# Side-chain swaps in a minibinder against a Methanoregula anti-anti-sigma factor

The target is an anti-anti-sigma factor from Methanoregula.

Target sequence: MALEVSRDNETIIIVIPSRFDANNAPDSEKEIKTLLAGKPAKVVLDFSATDYIASAGLRVLLVVTRDQMKAGGKVALAGIRPQVLKVFEMAGFTSIFTICANRDEAIRKIS

Starting binder: EELLERLLRFFENEENQKRFEREQRRLIEEYSRENGVDAEEYIKIFFDGAPPKNEEQARFFQKLLKYMADYFKKKLKKELQ

Structure prediction before any mutation:
């Protein structure tokens, strides 16, 4: 299943699916890497439709963010639902990611 | 930055991914047992995305999530020192 991607000016918005786990995380990682092509970008990862994330999905978020930090880009996470936010807390993500309430806030934060 | 790389090294390891999920399951089982509720119901909600059957389950599930997050936050803090 292909990721939903849109743009707001120079910001790339990638919609994370309802479940982000071992079944789709490797393909999603491949799509994101091809889309960004190792170049610095302003990226919003939109979790507003996401109900569940597993370890395989958590790994992809770390890779994308690490790659953008090294390339000089920026990444923000938006629209995270309460259960997924708790999983991020369990994994230690809240101290390392820019987390915003919604897509518009995320776009402004990394503009 | 250094924390990001440490977490990436952790989650790149499939055994660590399994250990993380196993610990999540263990906490659900432990907390459910201590509170006299059926752990399998909450495992389905947490891992399988099953909706809570009623408000009582939904409220318990929120308490469970907080318990788990607090546990991992404390564990992570010790491991970084």

All structures and effects on binding are predictions, presumably reasonable ones, and none has been measured.

## Helix 1 and the surroundings of target Ser55

Carrying Glu1Met and Phe11Tyr, the binder is probably stronger than the starting design, and this mutant becomes the incumbent. Met1 still touches target Met69, while Tyr11 keeps the phenylalanine's contacts with target Ser55, Leu58, Arg59, Leu62 and Ala91. Packing increases slightly elsewhere, but neither swap can be credited alone.

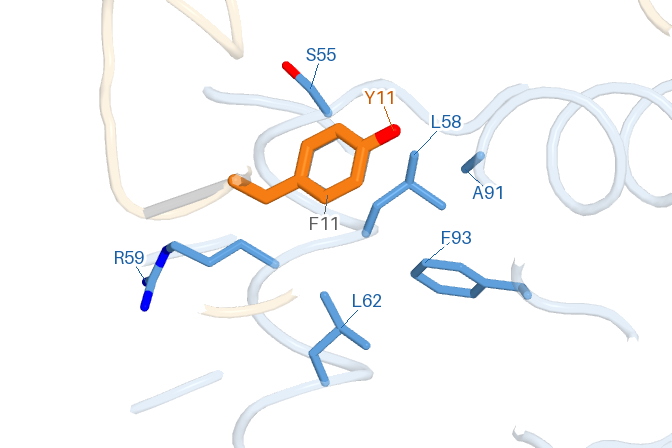
Phe11Tyr near target Leu58, Arg59 and Leu62, with the old side chain gray, the new one orange and target residues blue. Dashes in these pictures mark polar contacts in a single prediction; the text counts only contacts that most of the models share.

Where Leu3Ile, Gln17Glu, Leu65Ile and Ala69Gln are made, predicted affinity falls sharply. Glu17 hydrogen-bonds to target Ser55 and Ala56, and Gln69 to target Glu89. However, Ile65 leaves target Gln83, and binder Phe20 loses target Ser55, Leu58 and Val87. The new polar bonds apparently cannot repay the lost packing.

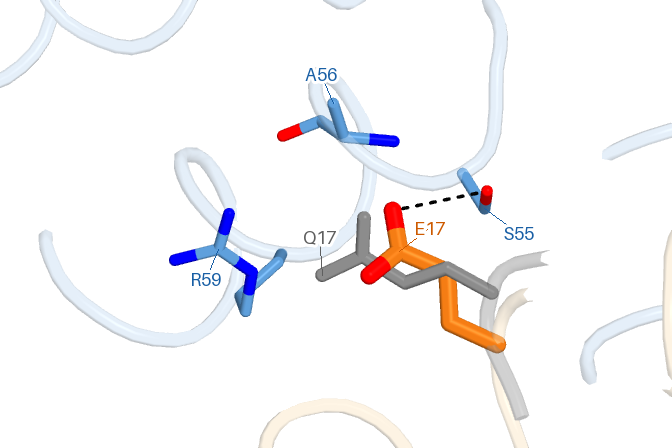
Gln17Glu beside target Ser55, Ala56 and Arg59.

The Gln17Met, Phe46Arg variant is dropped, with much weaker predicted binding. Met17 lacks the backbone hydrogen bond to target Ser55. Arg46, in helix 3, bonds to the backbone of target Ile53 but gives up target Gln83 and Met90, plausibly because a charged chain suits this greasy patch poorly.

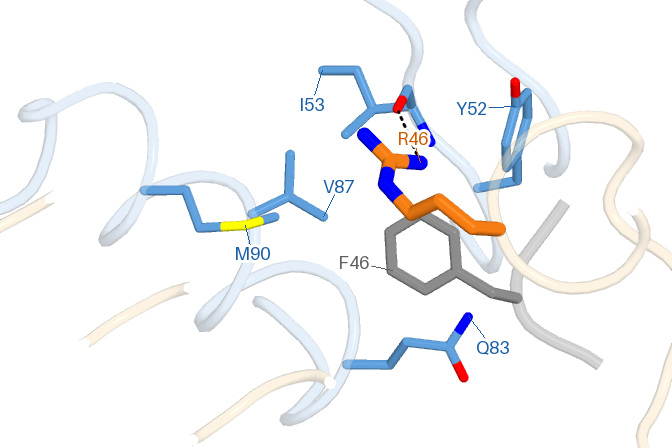
Phe46Arg among target Ile53, Gln83, Val87 and Met90.

## The face around target Leu62 and Arg66

With Glu5Gln, Leu8Asn, Phe46Lys and Phe72Tyr, the binder is probably far weaker than the incumbent. No reliable pose emerges. The swaps remove the charge that pairs Glu5 with target Arg66 and Lys70, and add polarity where Leu8 covers target Leu62 and Val63 and both phenylalanines meet target Met90.

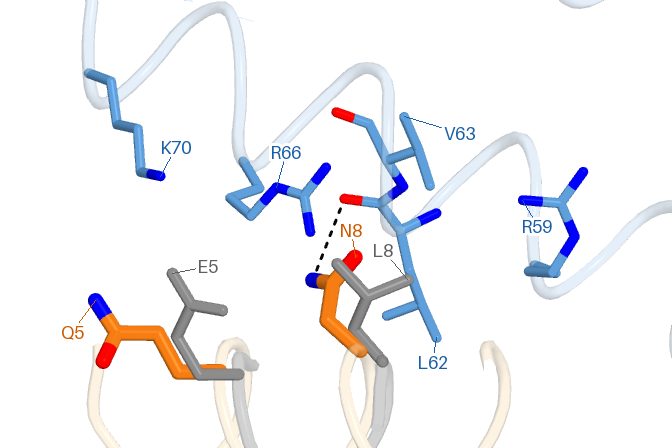
Leu8Asn and Glu5Gln with target Leu62, Val63, Arg66 and Lys70.

Under Leu4Ile and Phe72Arg, modelled affinity slips. Ile4 keeps the leucine's partners and adds target Leu62, and Arg72 still rests on target Met90. The contacts do not explain the loss, though a charge beside methionine may cost something.

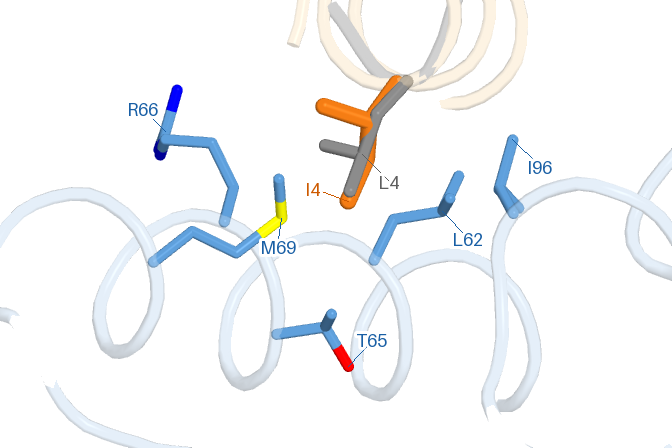
Leu4Ile near target Leu62, Thr65, Arg66 and Ile96.

The Leu4Phe, Tyr11Phe, Lys66Asp, Ala69Arg mutant is a keeper, predicted to bind better, and becomes the incumbent. Phe4 extends the leucine's reach to target Leu62, Met69 and Phe97, and the restored Phe11 adds target Phe93. In helix 4, two positions that scarcely engaged the target now form salt bridges: Asp66 with target Lys86, and Arg69 with target Glu89, despite its closeness to the like-charged lysine. Broader packing and matched charges may both contribute.

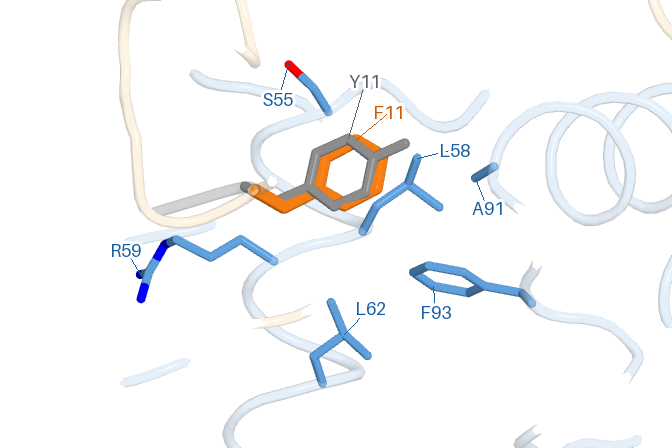
Tyr11Phe among target Leu58, Leu62, Ala91 and Phe93.

Carrying Leu8Lys, Phe11Lys, Gln17Arg and Phe47His, the binder is probably much weaker. Its placement is uncertain. The lysines replace side chains that cover target Leu62, and they would bring positive charge toward target Arg59 and Arg66, a likely double penalty.

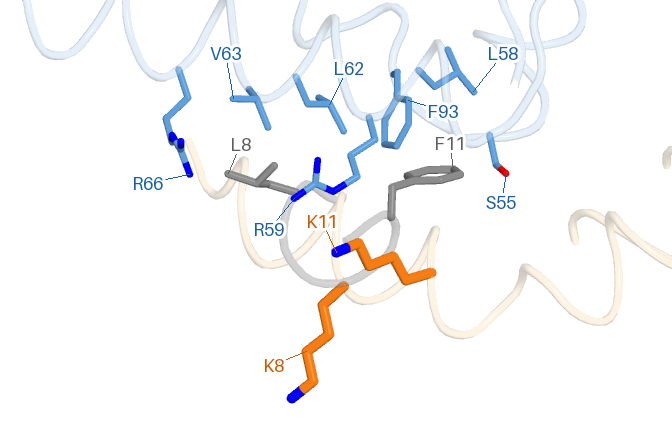
Phe11Lys and Leu8Lys with target Arg59, Leu62 and Arg66.

Where Phe4Met, Gln17Leu, Arg69Met and Phe72His are made, expected affinity drops steeply. The complex cannot be modelled with confidence. The broad Phe4 ring, the salt bridge to target Glu89 and the phenylalanine on target Met90 all go at once, so the cause is unresolved.

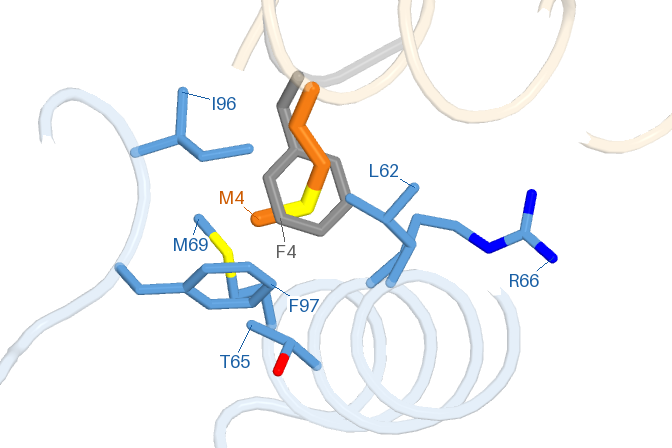
Phe4Met with target Leu62, Met69, Ile96 and Phe97.

## Target Arg59 and the Met90 patch

The Met1Lys, Glu12Arg, Phe61Val, Phe72Tyr variant is discarded as a far poorer predicted binder. Lys1 and Val61 lose hold of target Met69 and Gln83, respectively, while Tyr72 stays on target Met90. Arg12 only grazes target Arg59, as like-charge repulsion would suggest.

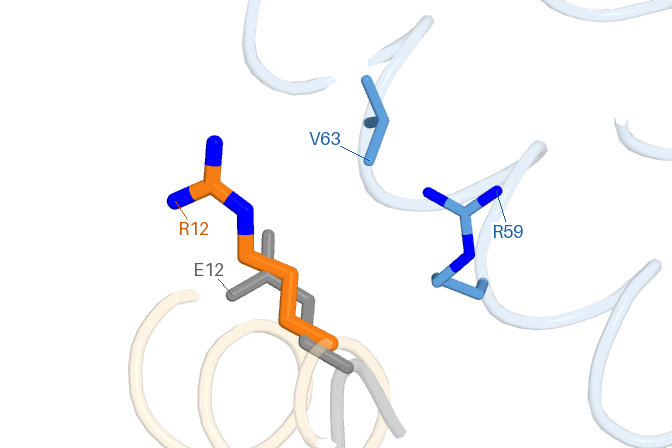
Glu12Arg near target Arg59 and Val63.

With Phe46Tyr and Arg69Tyr, binding is probably far weaker than the incumbent's. Tyr46 retains the backbone bond to target Gln83 but no longer lies against target Val87 and Met90, perhaps because its hydroxyl resists burial. Tyr69 touches target Glu89 but cannot form the salt bridge.

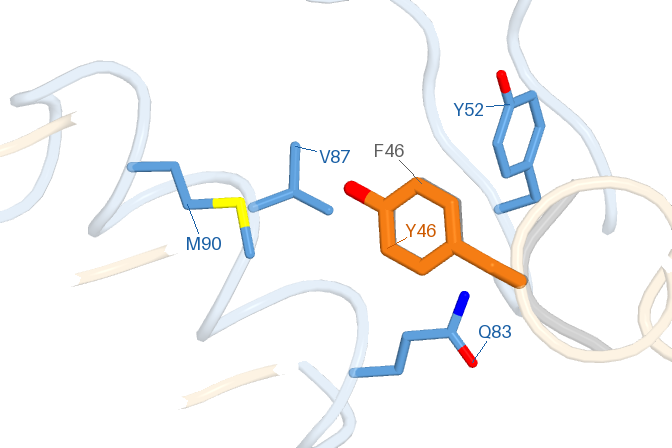
Phe46Tyr with target Tyr52, Gln83, Val87 and Met90.

With Glu12Leu and Phe72Asn in place, predicted affinity plunges. No dependable pose is found. Leu12 removes an acid beside target Arg59, and the small, polar Asn72 seems a poor substitute for a ring on target Met90.

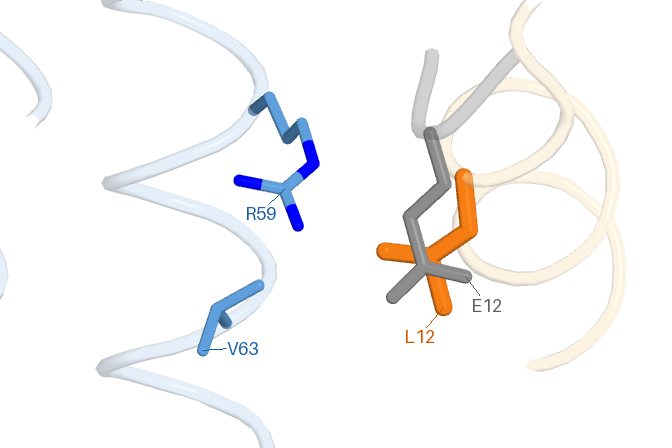
Glu12Leu beside target Arg59 and Val63.

The Leu8Val, Phe47Glu mutant is set aside, computed to bind much worse. The shorter Val8 no longer reaches target Val63. Glu47 keeps the backbone bond to target Arg19 but loses the ring's contact with target Tyr52. Both swaps shed nonpolar surface, which may account for the result.

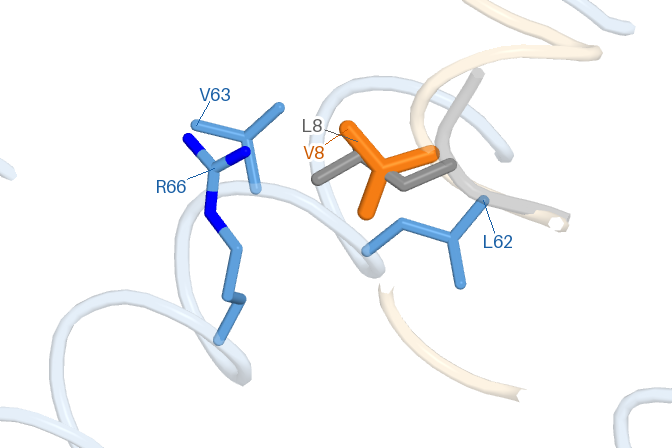
Leu8Val near target Leu62, Val63 and Arg66.

Carrying Phe4Asn, Phe11Trp, Arg69Tyr and Lys73Ile, the binder is probably far weaker. Asn4 trades all its packing for a hydrogen bond to the backbone of target Ser95. Trp11 bonds to the backbone of target Ala91 but loses target Ser55, Leu58, Arg59 and Phe93, and Tyr69 forfeits the salt bridge. Binder Leu3 and Leu7 also lose partners, suggesting that helix 1 has shifted.

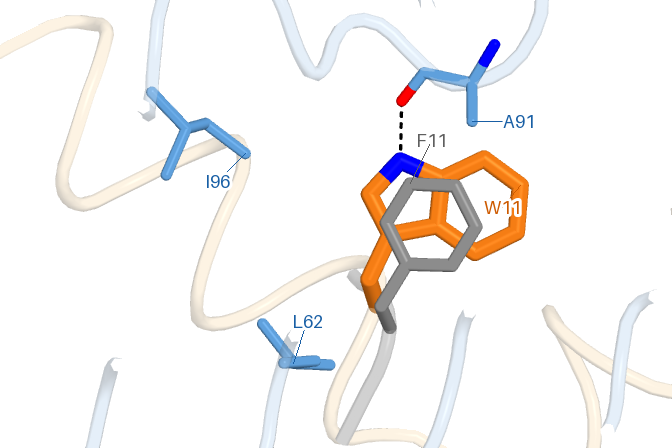
Phe11Trp near target Leu62, Ala91 and Ile96, with the old binder superimposed on the new pose.

Where Phe20Ile, Ile45Asn, Phe46Leu and Phe72Val are made, modelled affinity falls a long way. The binder finds no convincing placement. All three replaced rings contact target Met90 in the incumbent, and smaller aliphatic chains presumably leave that patch underfilled.

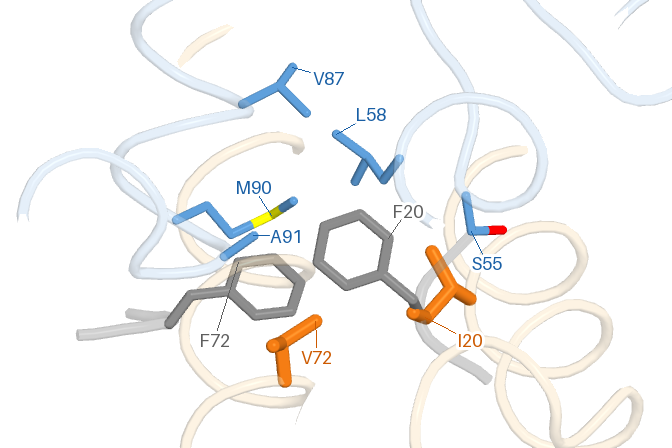
Phe20Ile and Phe72Val around target Leu58, Val87, Met90 and Ala91.

The Met68Phe, Arg69Ser variant is rejected, with much poorer binding predicted. Phe68 meets target Met90 as the methionine does. Ser69 reduces the salt bridge with target Glu89 to a hydrogen bond and leaves target Lys86, although crowding by the new ring could also matter.

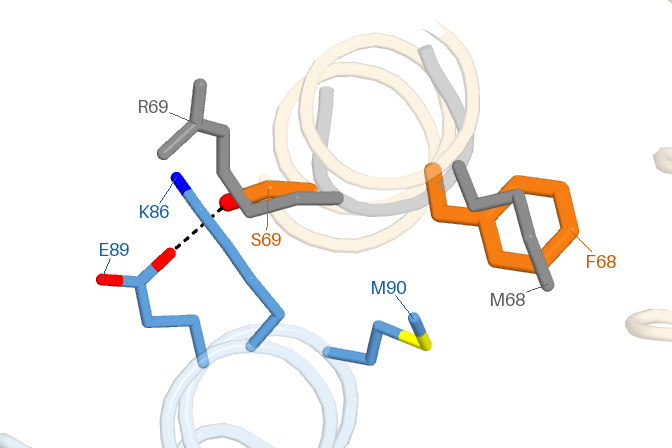
Arg69Ser and Met68Phe with target Lys86, Glu89 and Met90.

## Helices 1 and 2 and their neighbors

With Phe4Ile and Glu21Gly, the binder is probably weaker than the incumbent. Ile4 falls short of target Met69 and Phe97. Gly21 abandons the hydrogen bonds to target Ser55 and may also loosen helix 2.

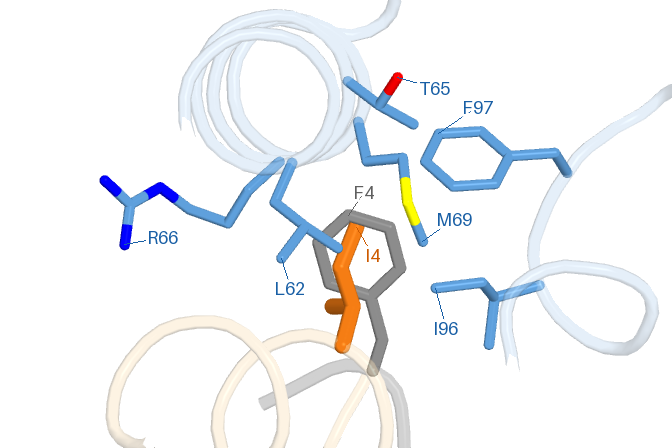
Phe4Ile with target Leu62, Met69, Ile96 and Phe97.

Where Phe11Tyr and Leu65Asp are made, predicted affinity declines steeply. Tyr11 loses target Ser55, Arg59 and Phe93, while Asp65 gains a salt bridge with target Lys86 but leaves target Gln83. Because Tyr11 appears in an earlier improved mutant, the aspartate or the changed context is the likelier cause.

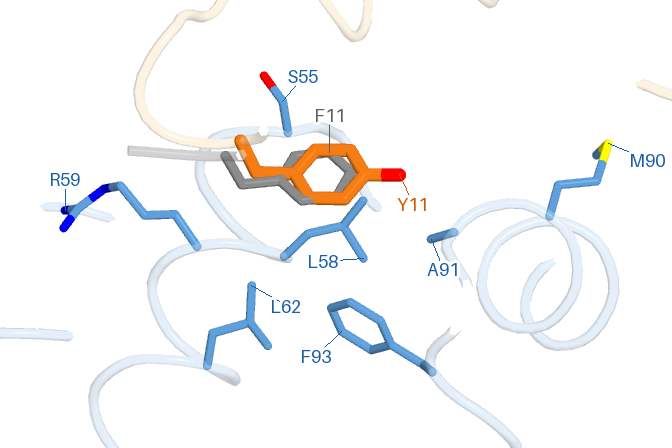
Phe11Tyr among target Ser55, Leu58, Arg59, Leu62 and Phe93.

The Glu12Asp, Leu27Ala mutant is kept as the incumbent, with better predicted binding. The shorter acid turns simple contact with target Arg59 into a salt bridge, and binder Phe20 regains target Ser55 and Val87. Position 27 has no stable target contact before or after, but an indirect effect on helix 2 remains possible.

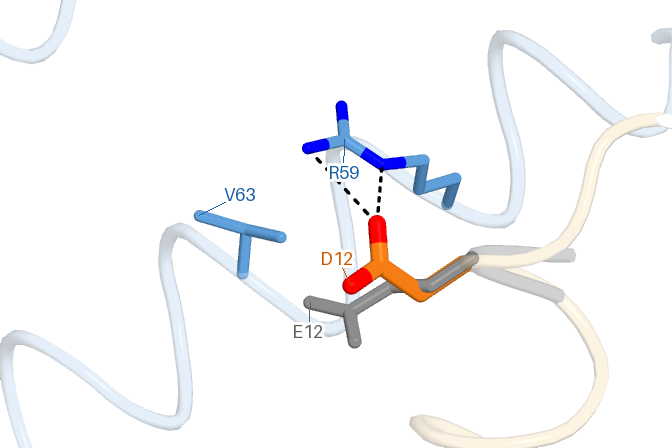
Glu12Asp beside target Arg59 and Val63.

## The complete interface

This last mutant is the best overall, predicted to bind far better than the start and with a confidently modelled interface. It carries Glu1Met, Leu4Phe, Glu12Asp, Leu27Ala, Lys66Asp and Ala69Arg, with position 11 back to phenylalanine.

Final binder: MELFERLLRFFDNEENQKRFEREQRRAIEEYSRENGVDAEEYIKIFFDGAPPKNEEQARFFQKLLDYMRDYFKKKLKKELQ

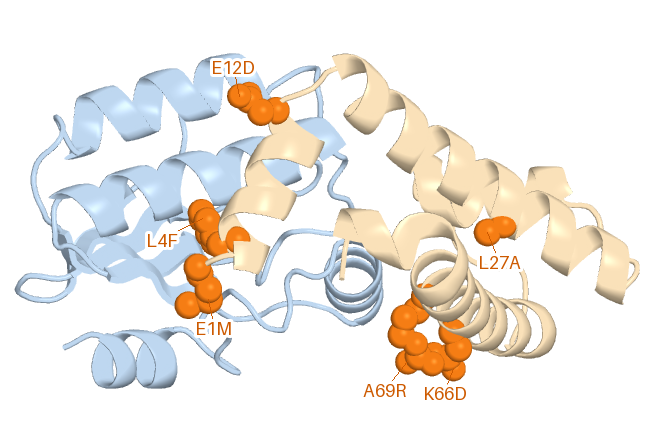
The final complex, with the target pale blue, the binder pale orange and side chains that differ from the start as orange spheres.

The predictions favor broad hydrophobic coverage of two adjoining target patches. Around target Leu62, Phe93 and Ile96, helix 1 does best with phenylalanine at 4 and 11 and leucine at 8, supported by the untested Leu7. Around target Val87 and Met90, phenylalanines at binder positions 20, 46 and 72 are preferred, with Met68 alongside. Binder Phe47 covers target Tyr52, and binder Phe61 and Leu65 flank target Gln83.

At the rim, the models favor complementary charges: binder Asp12 for target Arg59, Asp66 for target Lys86 and Arg69 for target Glu89. Binder Gln17 and Glu21 supply hydrogen bonds to target Ser55.

Because the swaps come in groups, these preferences are inferences. The predictions argue against shrinking the aromatic residues, putting polar or charged groups on the hydrophobic patches, facing the target's arginines with positive charge, and giving up packing for a new hydrogen bond or salt bridge.